Target, p18 from Myxoctovirus (possibly a single domain of it): MTCIGIHVTASGMRTATKALRLDASEVQRVANLRWAKGRGLADFTGPVEDYLLKSARLFHTTPRLHGRQVWWFGPSKCGSMALVYVELLSRPLWERHLAELAAAQS

Starting binder, a nanobody: EVQLVESGGGLVQPGGSLRLSCVGSGRFFEAFDVGWYRQAPGQEPEFLARITPDGNTNYADSVKGRFTISRDLAKSTVYLQMDYLKPEDTAVYYCNAYSDYMSYEAWGQGTQVTVSS

Predicted starting complex, target first:
């Protein structure tokens, strides 16, 4: 069975609407966009990379980021990806990332 | 890792009731299906009930109408209400967390339920 686009699981829907205050009607479109355009593990280093890798390895999930938004995807039975969880990076982790970017530019 | 701890087992008379609890912890726990299984000595494990993150439930025919699974996401807890217990319900009861989407499965240590006159 083949899915069209990202399969939004019940947990993916619930956490996206809760964490990001997105309308449920928008979650499918945004999930597709985050999978296609979000930043991946290769775009991060240090504590943020460590945080993402721990979950990615243990649960076989793939993160996609937009700002502090972390959209977590897993494999789907239908050969596409499934949105399983959405969260915001903690403020301390995000601020360290921004500081690292600022230091690299100076 | 996901960790699961069962509680609420014990000795009960036939016709009695028990409520088992499964407290989950760890990353993404609210995204897992949670199920209850039981195993009596010398027998294969038996599926009893399962609940999804959005509250959909499934029951084995052997317990339908007597057992009720429910979930409190805020407390990270899944319950199995067992009514009209029979001696045949005597077993170790296990909770299980599983998701096809994360290729992950975890089991609790089990809690003994004994139904005896």
């Amino acid at each position: 069975m083949t899915c069209i686009g990202i399969h939004v699981t019940a947990s993916g829907m619930r956490t996206a609407t809760k964490a990001l205050r997105l309308d449920a009607s928008e979650v499918q479109r945004v999930a597709n966009l985050r999978w296609a355009k979000g930043r991946g593990l290769a775009d991060f280093t240090g504590p943020v990379e460590d945080y993402l890798l721990k979950s990615a390895r243990l649960f076989h999930t793939t993160p996609r980021l937009h700002g502090r938004q972390v959209w977590w995807f897993g494999p789907s039975k239908c050969g596409s990806m499934a949105l399983v969880y959405v969260e915001l990076l903690s403020r301390p982790l995000w601020e360290r990332h921004l500081a690292e970017l600022a230091a690299a530019q100076s | 890792e996901v960790q699961l701890v069962e509680s609420g087992g014990g000795l009960v008379q036939p016709g009695g009731s028990l409520r088992l609890s499964c407290v989950g912890s760890g990353r993404f726990f609210e995204a897992f299906d949670v199920g209850w299984y039981r195993q009596a000595p010398g027998q294969e494990p038996e599926f009893l009930a399962r609940i999804t993150p959005d509250g959909n439930t499934n029951y084995a025919d052997s317990v339908k109408g007597r057992f009720t699974i429910s979930r409190d996401l805020a407390k990270s807890t899944v319950y199995l209400q067992m009514d009209y217990l029979k001696p045949e319900d005597t077993a170790v009861y296990y909770c299980n967390a599983y998701s096809d989407y994360m290729s992950y499965e975890a089991w609790g240590q089990g809690t003994q339920v004994t139904v005896s006159s």

The site combines target helix residues, including Arg14, Ser55, Leu58 and Phe59, with strand residues such as Trp72, Val84, Tyr85 and Glu87, and loop residues such as His7, His60 and Lys77. The nanobody meets it mainly through its CDR1 and CDR3 loops. Numbering runs sequentially along each chain, without an antibody scheme.

All structures and effects on binding here are computed, and none has been tested by experiment. Each variant mutates the binder and is compared with the reference, the best design so far.

Problem. In CDR3, Tyr101 hydrogen-bonds to target His7 and lies against His7, Thr9, Ser76, Ala82 and Val84. What does p.Tyr101Asp do?

Solution. It is predicted to impair binding severely, and the model finds no reliable placement for the binder. A short, charged side chain probably cannot cover the surface that the ring does.

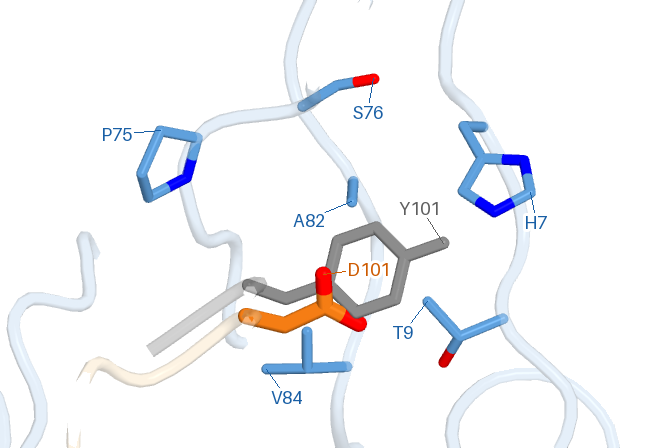
The p.Tyr101Asp mutation near target His7, Thr9 and Val84, with the old side chain gray, the new one orange and target residues blue. In every panel, a dashed line is a polar contact in that particular model; some don't hold up in repeat predictions, and the text doesn't count them.

Problem. Arg27 in CDR1 forms a salt bridge with target Glu87, hydrogen-bonds to Tyr51 and Ser55, and touches Phe59. Tyr104 in CDR3 rests on target Leu58 and Phe59. How does p.Arg27Glu/p.Tyr104Lys fare?

Solution. The variant comes out far behind in the prediction, with its docking uncertain. Either mutation could be responsible: one would put an acid near target Glu87, the other a charge against hydrophobic residues.

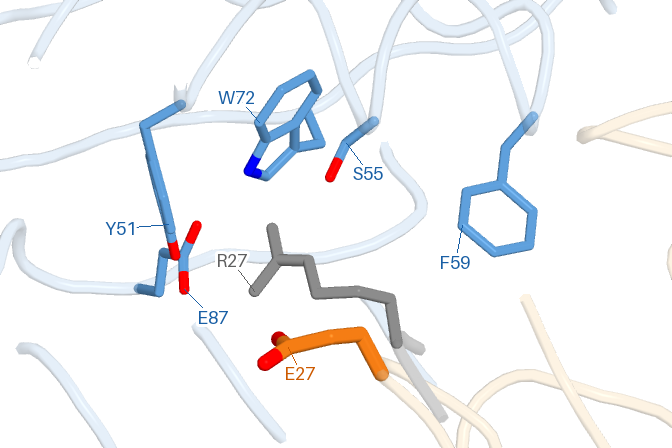
The p.Arg27Glu mutation, overlaid on the reference pose, with target Tyr51, Ser55 and Glu87.

Problem. In CDR1, Glu30 forms a salt bridge with target Arg14 and both touches and hydrogen-bonds to Tyr85. Binder Ala31 only grazes target Ser11, Val84 and Tyr85. What follows from p.Glu30Asp/p.Ala31Ile?

Solution. This is a much poorer predicted binder, lacking a dependable modeled complex. Aspartate may be too short to reach its partners, or isoleucine too bulky for the space; the pair cannot tell us which.

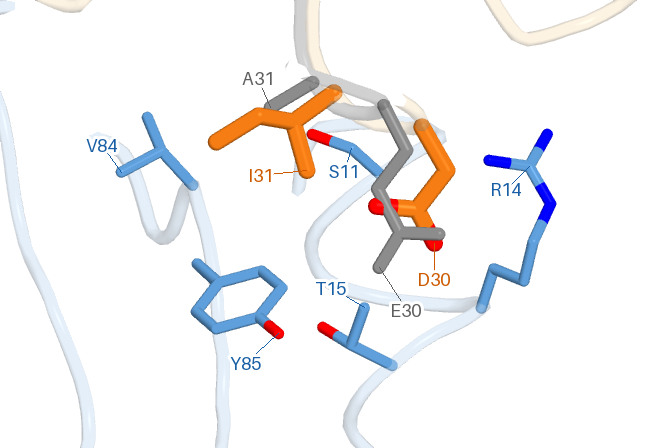
The p.Glu30Asp/p.Ala31Ile mutations beside target Ser11, Arg14 and Tyr85.

Problem. Asp54 in CDR2 sits against target Ala10. What is the effect of p.Asp54Ser?

Solution. Predicted binding is essentially unchanged, and the reference stays. Serine only brushes Ala10, and binder Asp100 loses its contact and salt bridge with target Lys77. Neither interaction appears to contribute much.

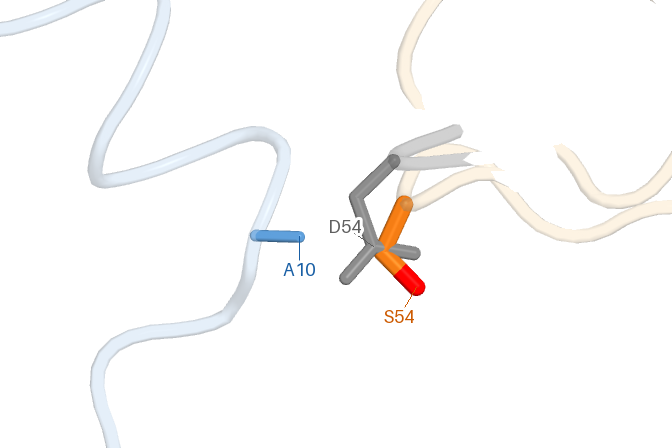
The p.Asp54Ser mutation next to target Ala10.

Problem. Phe28 in CDR1 nestles among target Ser55, Phe59, Trp72 and Tyr85. How does p.Phe28Glu compare?

Solution. By the score it is greatly inferior, and no trustworthy binding arrangement emerges. These neighbors are mostly aromatic, so a carboxylate would likely give up both ring packing and its surrounding water for little return.

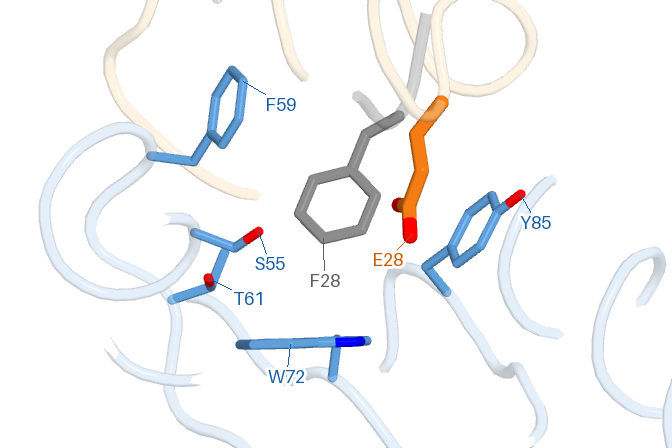
The p.Phe28Glu mutation, overlaid on the reference pose, among target Phe59, Trp72 and Tyr85.

Problem. Binder Arg27 links target Tyr51, Ser55 and Glu87 while leaning on Phe59. What happens with p.Arg27Tyr?

Solution. The mutation is predicted to diminish binding sharply, leaving the binder's position unresolved. Tyrosine can hydrogen-bond but cannot form the salt bridge with Glu87. Arginine's positive charge and flexible reach seem important, which would also fit the earlier variant containing Glu27.

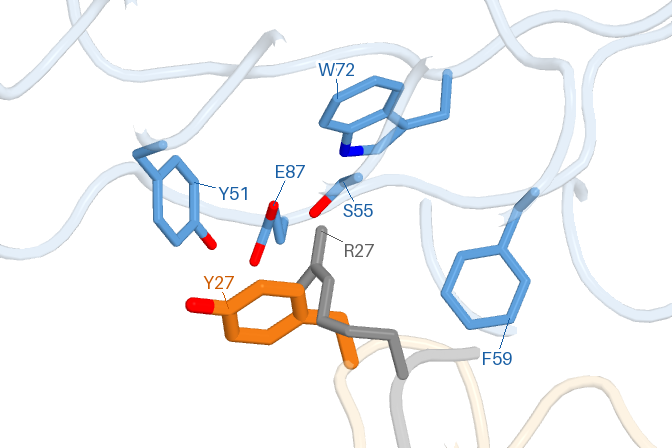
The p.Arg27Tyr mutation with target Tyr51, Ser55, Phe59 and Glu87.

Problem. Binder Ala31 lightly touches target Ser11, Val84 and Tyr85, while binder Tyr101 covers the patch around target His7 and Val84. What does p.Ala31Phe/p.Tyr101Gly do?

Solution. It falls far behind in the prediction and cannot be docked with any certainty. Removing the ring at 101 could suffice, as the aspartate variant suggests, though phenylalanine at 31 may also crowd the interface.

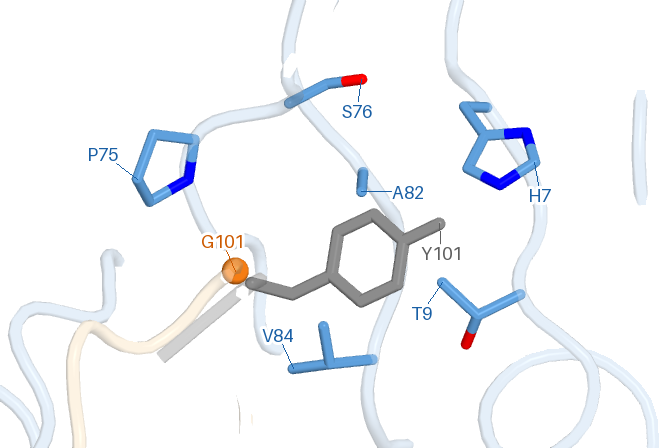
The p.Tyr101Gly mutation, overlaid on the reference pose, near target His7, Thr9 and Val84.

Problem. Asp100 in CDR3 lies against target Lys77 and forms a salt bridge with it. How does p.Asp100Glu fare?

Solution. The variant is a better predicted binder and becomes the reference. Glu100 only skims target Pro75 and Lys77, without a steady salt bridge, so the contacts do not explain the gain.

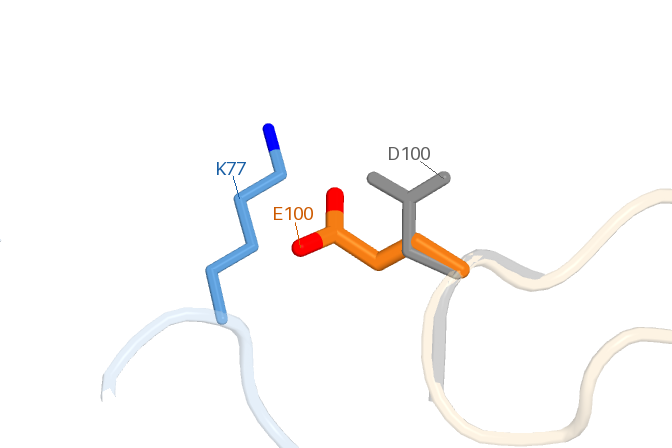
The p.Asp100Glu mutation beside target Lys77.

Problem. Binder Asp54 touches target Ala10, and Tyr98 in CDR3 has no consistent contact with the target. What comes of p.Asp54Gly/p.Tyr98Arg?

Solution. Together they are predicted to boost binding greatly, and both enter the reference. Gly54 hardly meets Ala10 and Arg98 makes no lasting contact, but binder Ser103 gains a backbone-to-backbone hydrogen bond with target Phe59. The loops may settle differently, although neither mutation can be credited alone.

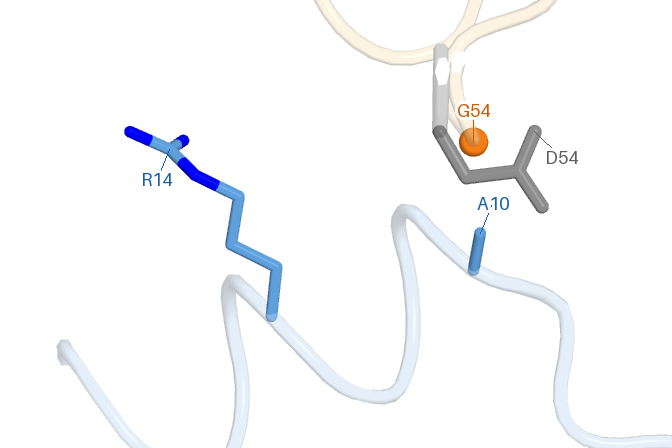
The p.Asp54Gly mutation near target Ala10 and Arg14.

Problem. Binder Phe28 still contacts target Ser55, Phe59, Trp72 and Tyr85. What is the result of p.Phe28Arg?

Solution. This variant is far inferior by the score. Arg28 keeps the aromatic neighbors and hydrogen-bonds to target Thr61, but loses Ser55. Binder Arg27 loses its salt bridge with target Glu87, and lesser contacts shift elsewhere. With either charge faring badly at 28, the pocket appears to prefer a neutral ring.

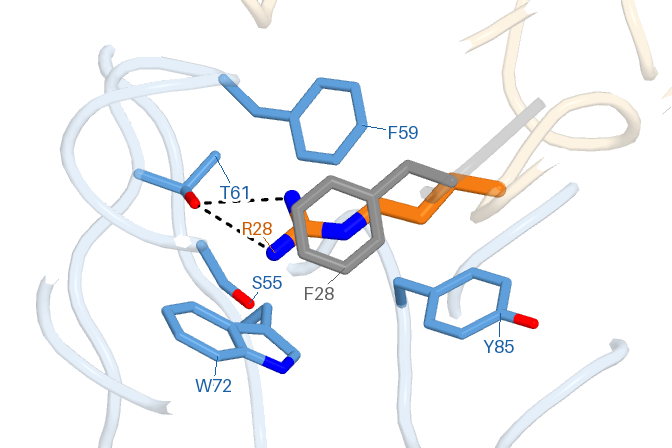
The p.Phe28Arg mutation among target Phe59, Thr61, Trp72 and Tyr85.

Problem. Pro53 in CDR2 makes only glancing contact with target Ala10 and Ser11. What does p.Pro53Asp do?

Solution. It is predicted to improve binding and is carried forward in the reference. Asp53 rests against target Ser11 and hydrogen-bonds to its backbone, while its own backbone hydrogen-bonds to target Arg14. These bonds plausibly secure CDR2 to the helix; proline's side chain offers no such polar group.

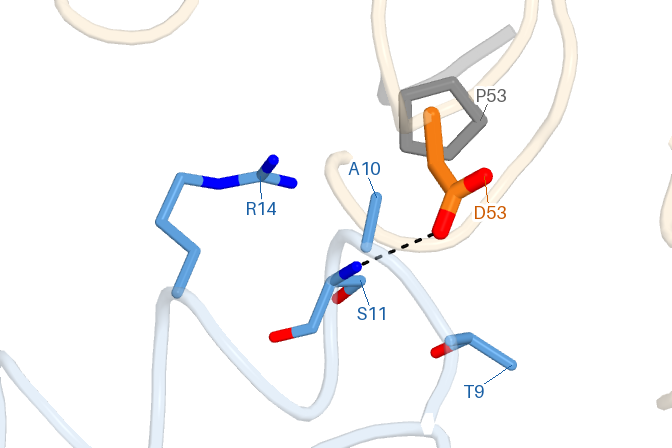
The p.Pro53Asp mutation with target Ala10, Ser11 and Arg14.

Problem. Binder Phe28 occupies the pocket of target Ser55, Phe59, Trp72 and Tyr85, and binder Phe32 also leans on Phe59. How does p.Phe28Pro/p.Phe32Val compare?

Solution. It is a far poorer predicted binder. Pro28 retains only Phe59, and Val32 has no stable contact. Despite a few gains elsewhere, binder Ser103 loses its backbone bond to target Phe59 and binder Tyr104 leaves target Leu58. Reduced aromatic packing is the likely cause, though each mutation's share is unknown.

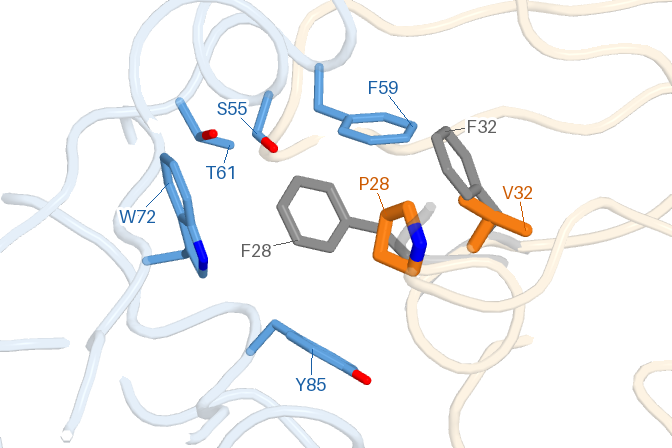
The p.Phe28Pro/p.Phe32Val mutations near target Phe59, Trp72 and Tyr85.

Problem. Ser103 in CDR3 touches target His60 and shares a backbone hydrogen bond with target Phe59. What follows from p.Ser103Glu?

Solution. The variant comes out level in the prediction and is not adopted. Glu103 keeps both interactions and adds a hydrogen bond to His60, which perhaps only replaces bonds to water.

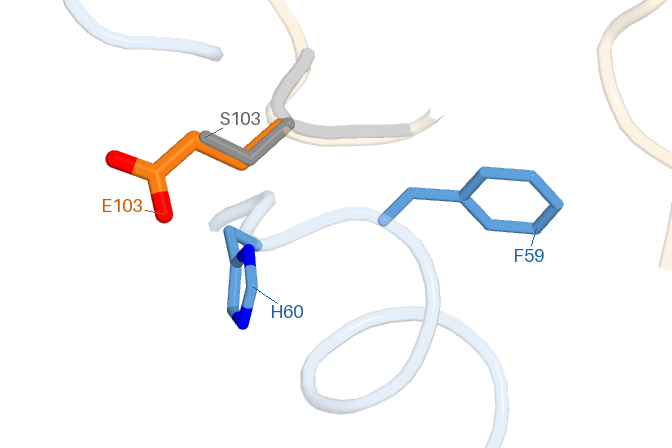
The p.Ser103Glu mutation beside target Phe59 and His60.

Problem. Starting again from binder Ser103, with its contacts to target Phe59 and His60, what does p.Ser103Gly do?

Solution. The score is again about the same, so serine stays. The backbone bond persists, although the His60 contact disappears and binder Met102 parts from target Phe59. The side chain at 103 seems to matter little, as glutamate also suggests.

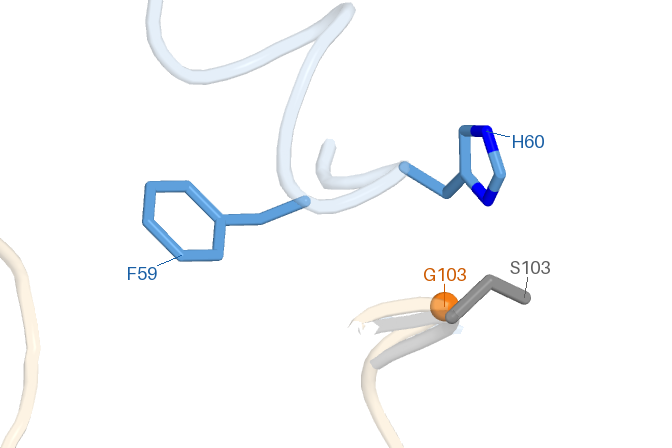
The p.Ser103Gly mutation with target Phe59 and His60.

Problem. Binder Phe32 contacts target Phe59, and binder Tyr104 spans target Leu58 and Phe59. How does p.Phe32Asp/p.Tyr104Trp fare?

Solution. The pair is predicted to impair binding heavily, and the model settles on no convincing complex. Aspartate would bring a charge to a hydrophobic contact, and tryptophan may fit differently from tyrosine. Their effects cannot be separated.

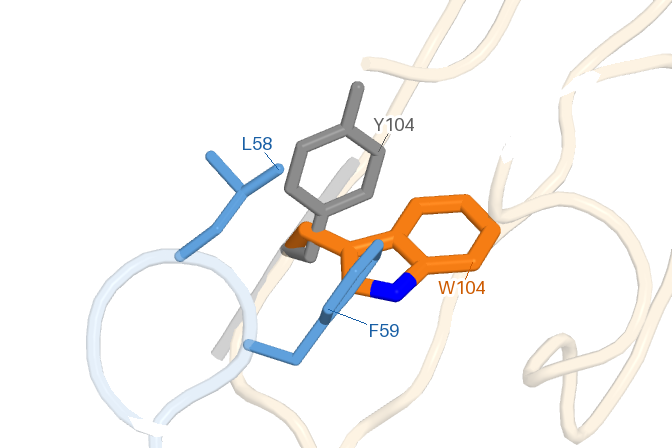
The p.Tyr104Trp mutation, overlaid on the reference pose, near target Leu58 and Phe59.

Problem. Binder Tyr101 hydrogen-bonds to target His7 and lies on His7, Thr9, Ser76, Ala82 and Val84. What is the effect of p.Tyr101Phe?

Solution. It is a comparable predicted binder, and the reference keeps tyrosine. Phe101 loses the hydrogen bond but preserves all the packing. Set beside the aspartate and glycine variants, this suggests that the ring matters and the hydroxyl is dispensable.

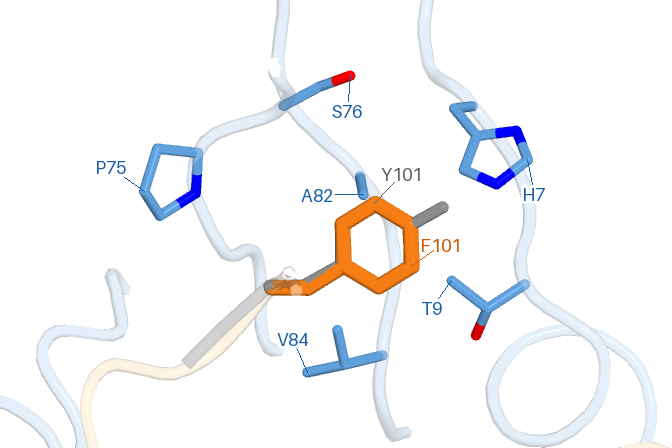
The p.Tyr101Phe mutation against target His7, Thr9, Ala82 and Val84.

The best design carries p.Pro53Asp/p.Asp54Gly/p.Tyr98Arg/p.Asp100Glu. It is a far better predicted binder than the start, with a confidently modeled interface.

Final sequence: EVQLVESGGGLVQPGGSLRLSCVGSGRFFEAFDVGWYRQAPGQEPEFLARITDGGNTNYADSVKGRFTISRDLAKSTVYLQMDYLKPEDTAVYYCNARSEYMSYEAWGQGTQVTVSS

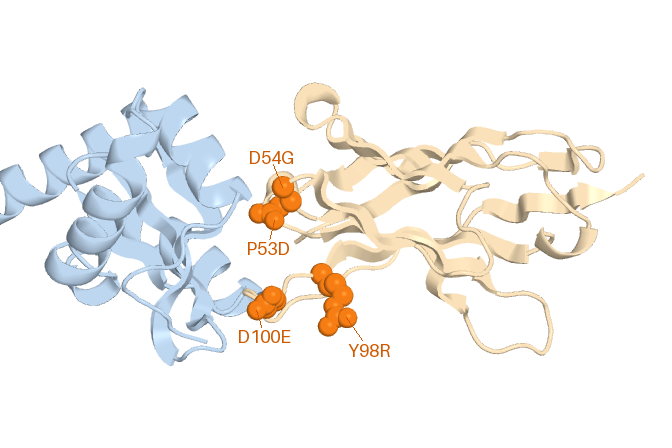
The whole final complex, with the target pale blue, the binder pale orange and side chains that differ from the start as orange spheres.

For this target, the predictions favor a binder built around Phe28, Arg27 and an aromatic residue at 101. Phe28 fills the pocket of target Phe59, Trp72 and Tyr85. Arg27 pairs with target Glu87 and hydrogen-bonds to Tyr51 and Ser55. Either tyrosine or phenylalanine at 101 covers the patch around target His7 and Val84. Binder Phe32 and Tyr104, against target Phe59, and binder Glu30, paired with target Arg14, also look worth keeping, although they were changed only alongside other residues.

Around that core, the predictions favor aspartate at binder position 53 to engage target Ser11 and Arg14, glutamate at 100, and Gly54 together with Arg98. Position 103 bonds through its backbone and accepts serine, glutamate or glycine, while a salt bridge to target Lys77 appears unnecessary. The predictions argue against a charge at 28, replacing Arg27, or removing the ring at 101, and, less certainly, against a bulky residue at 31.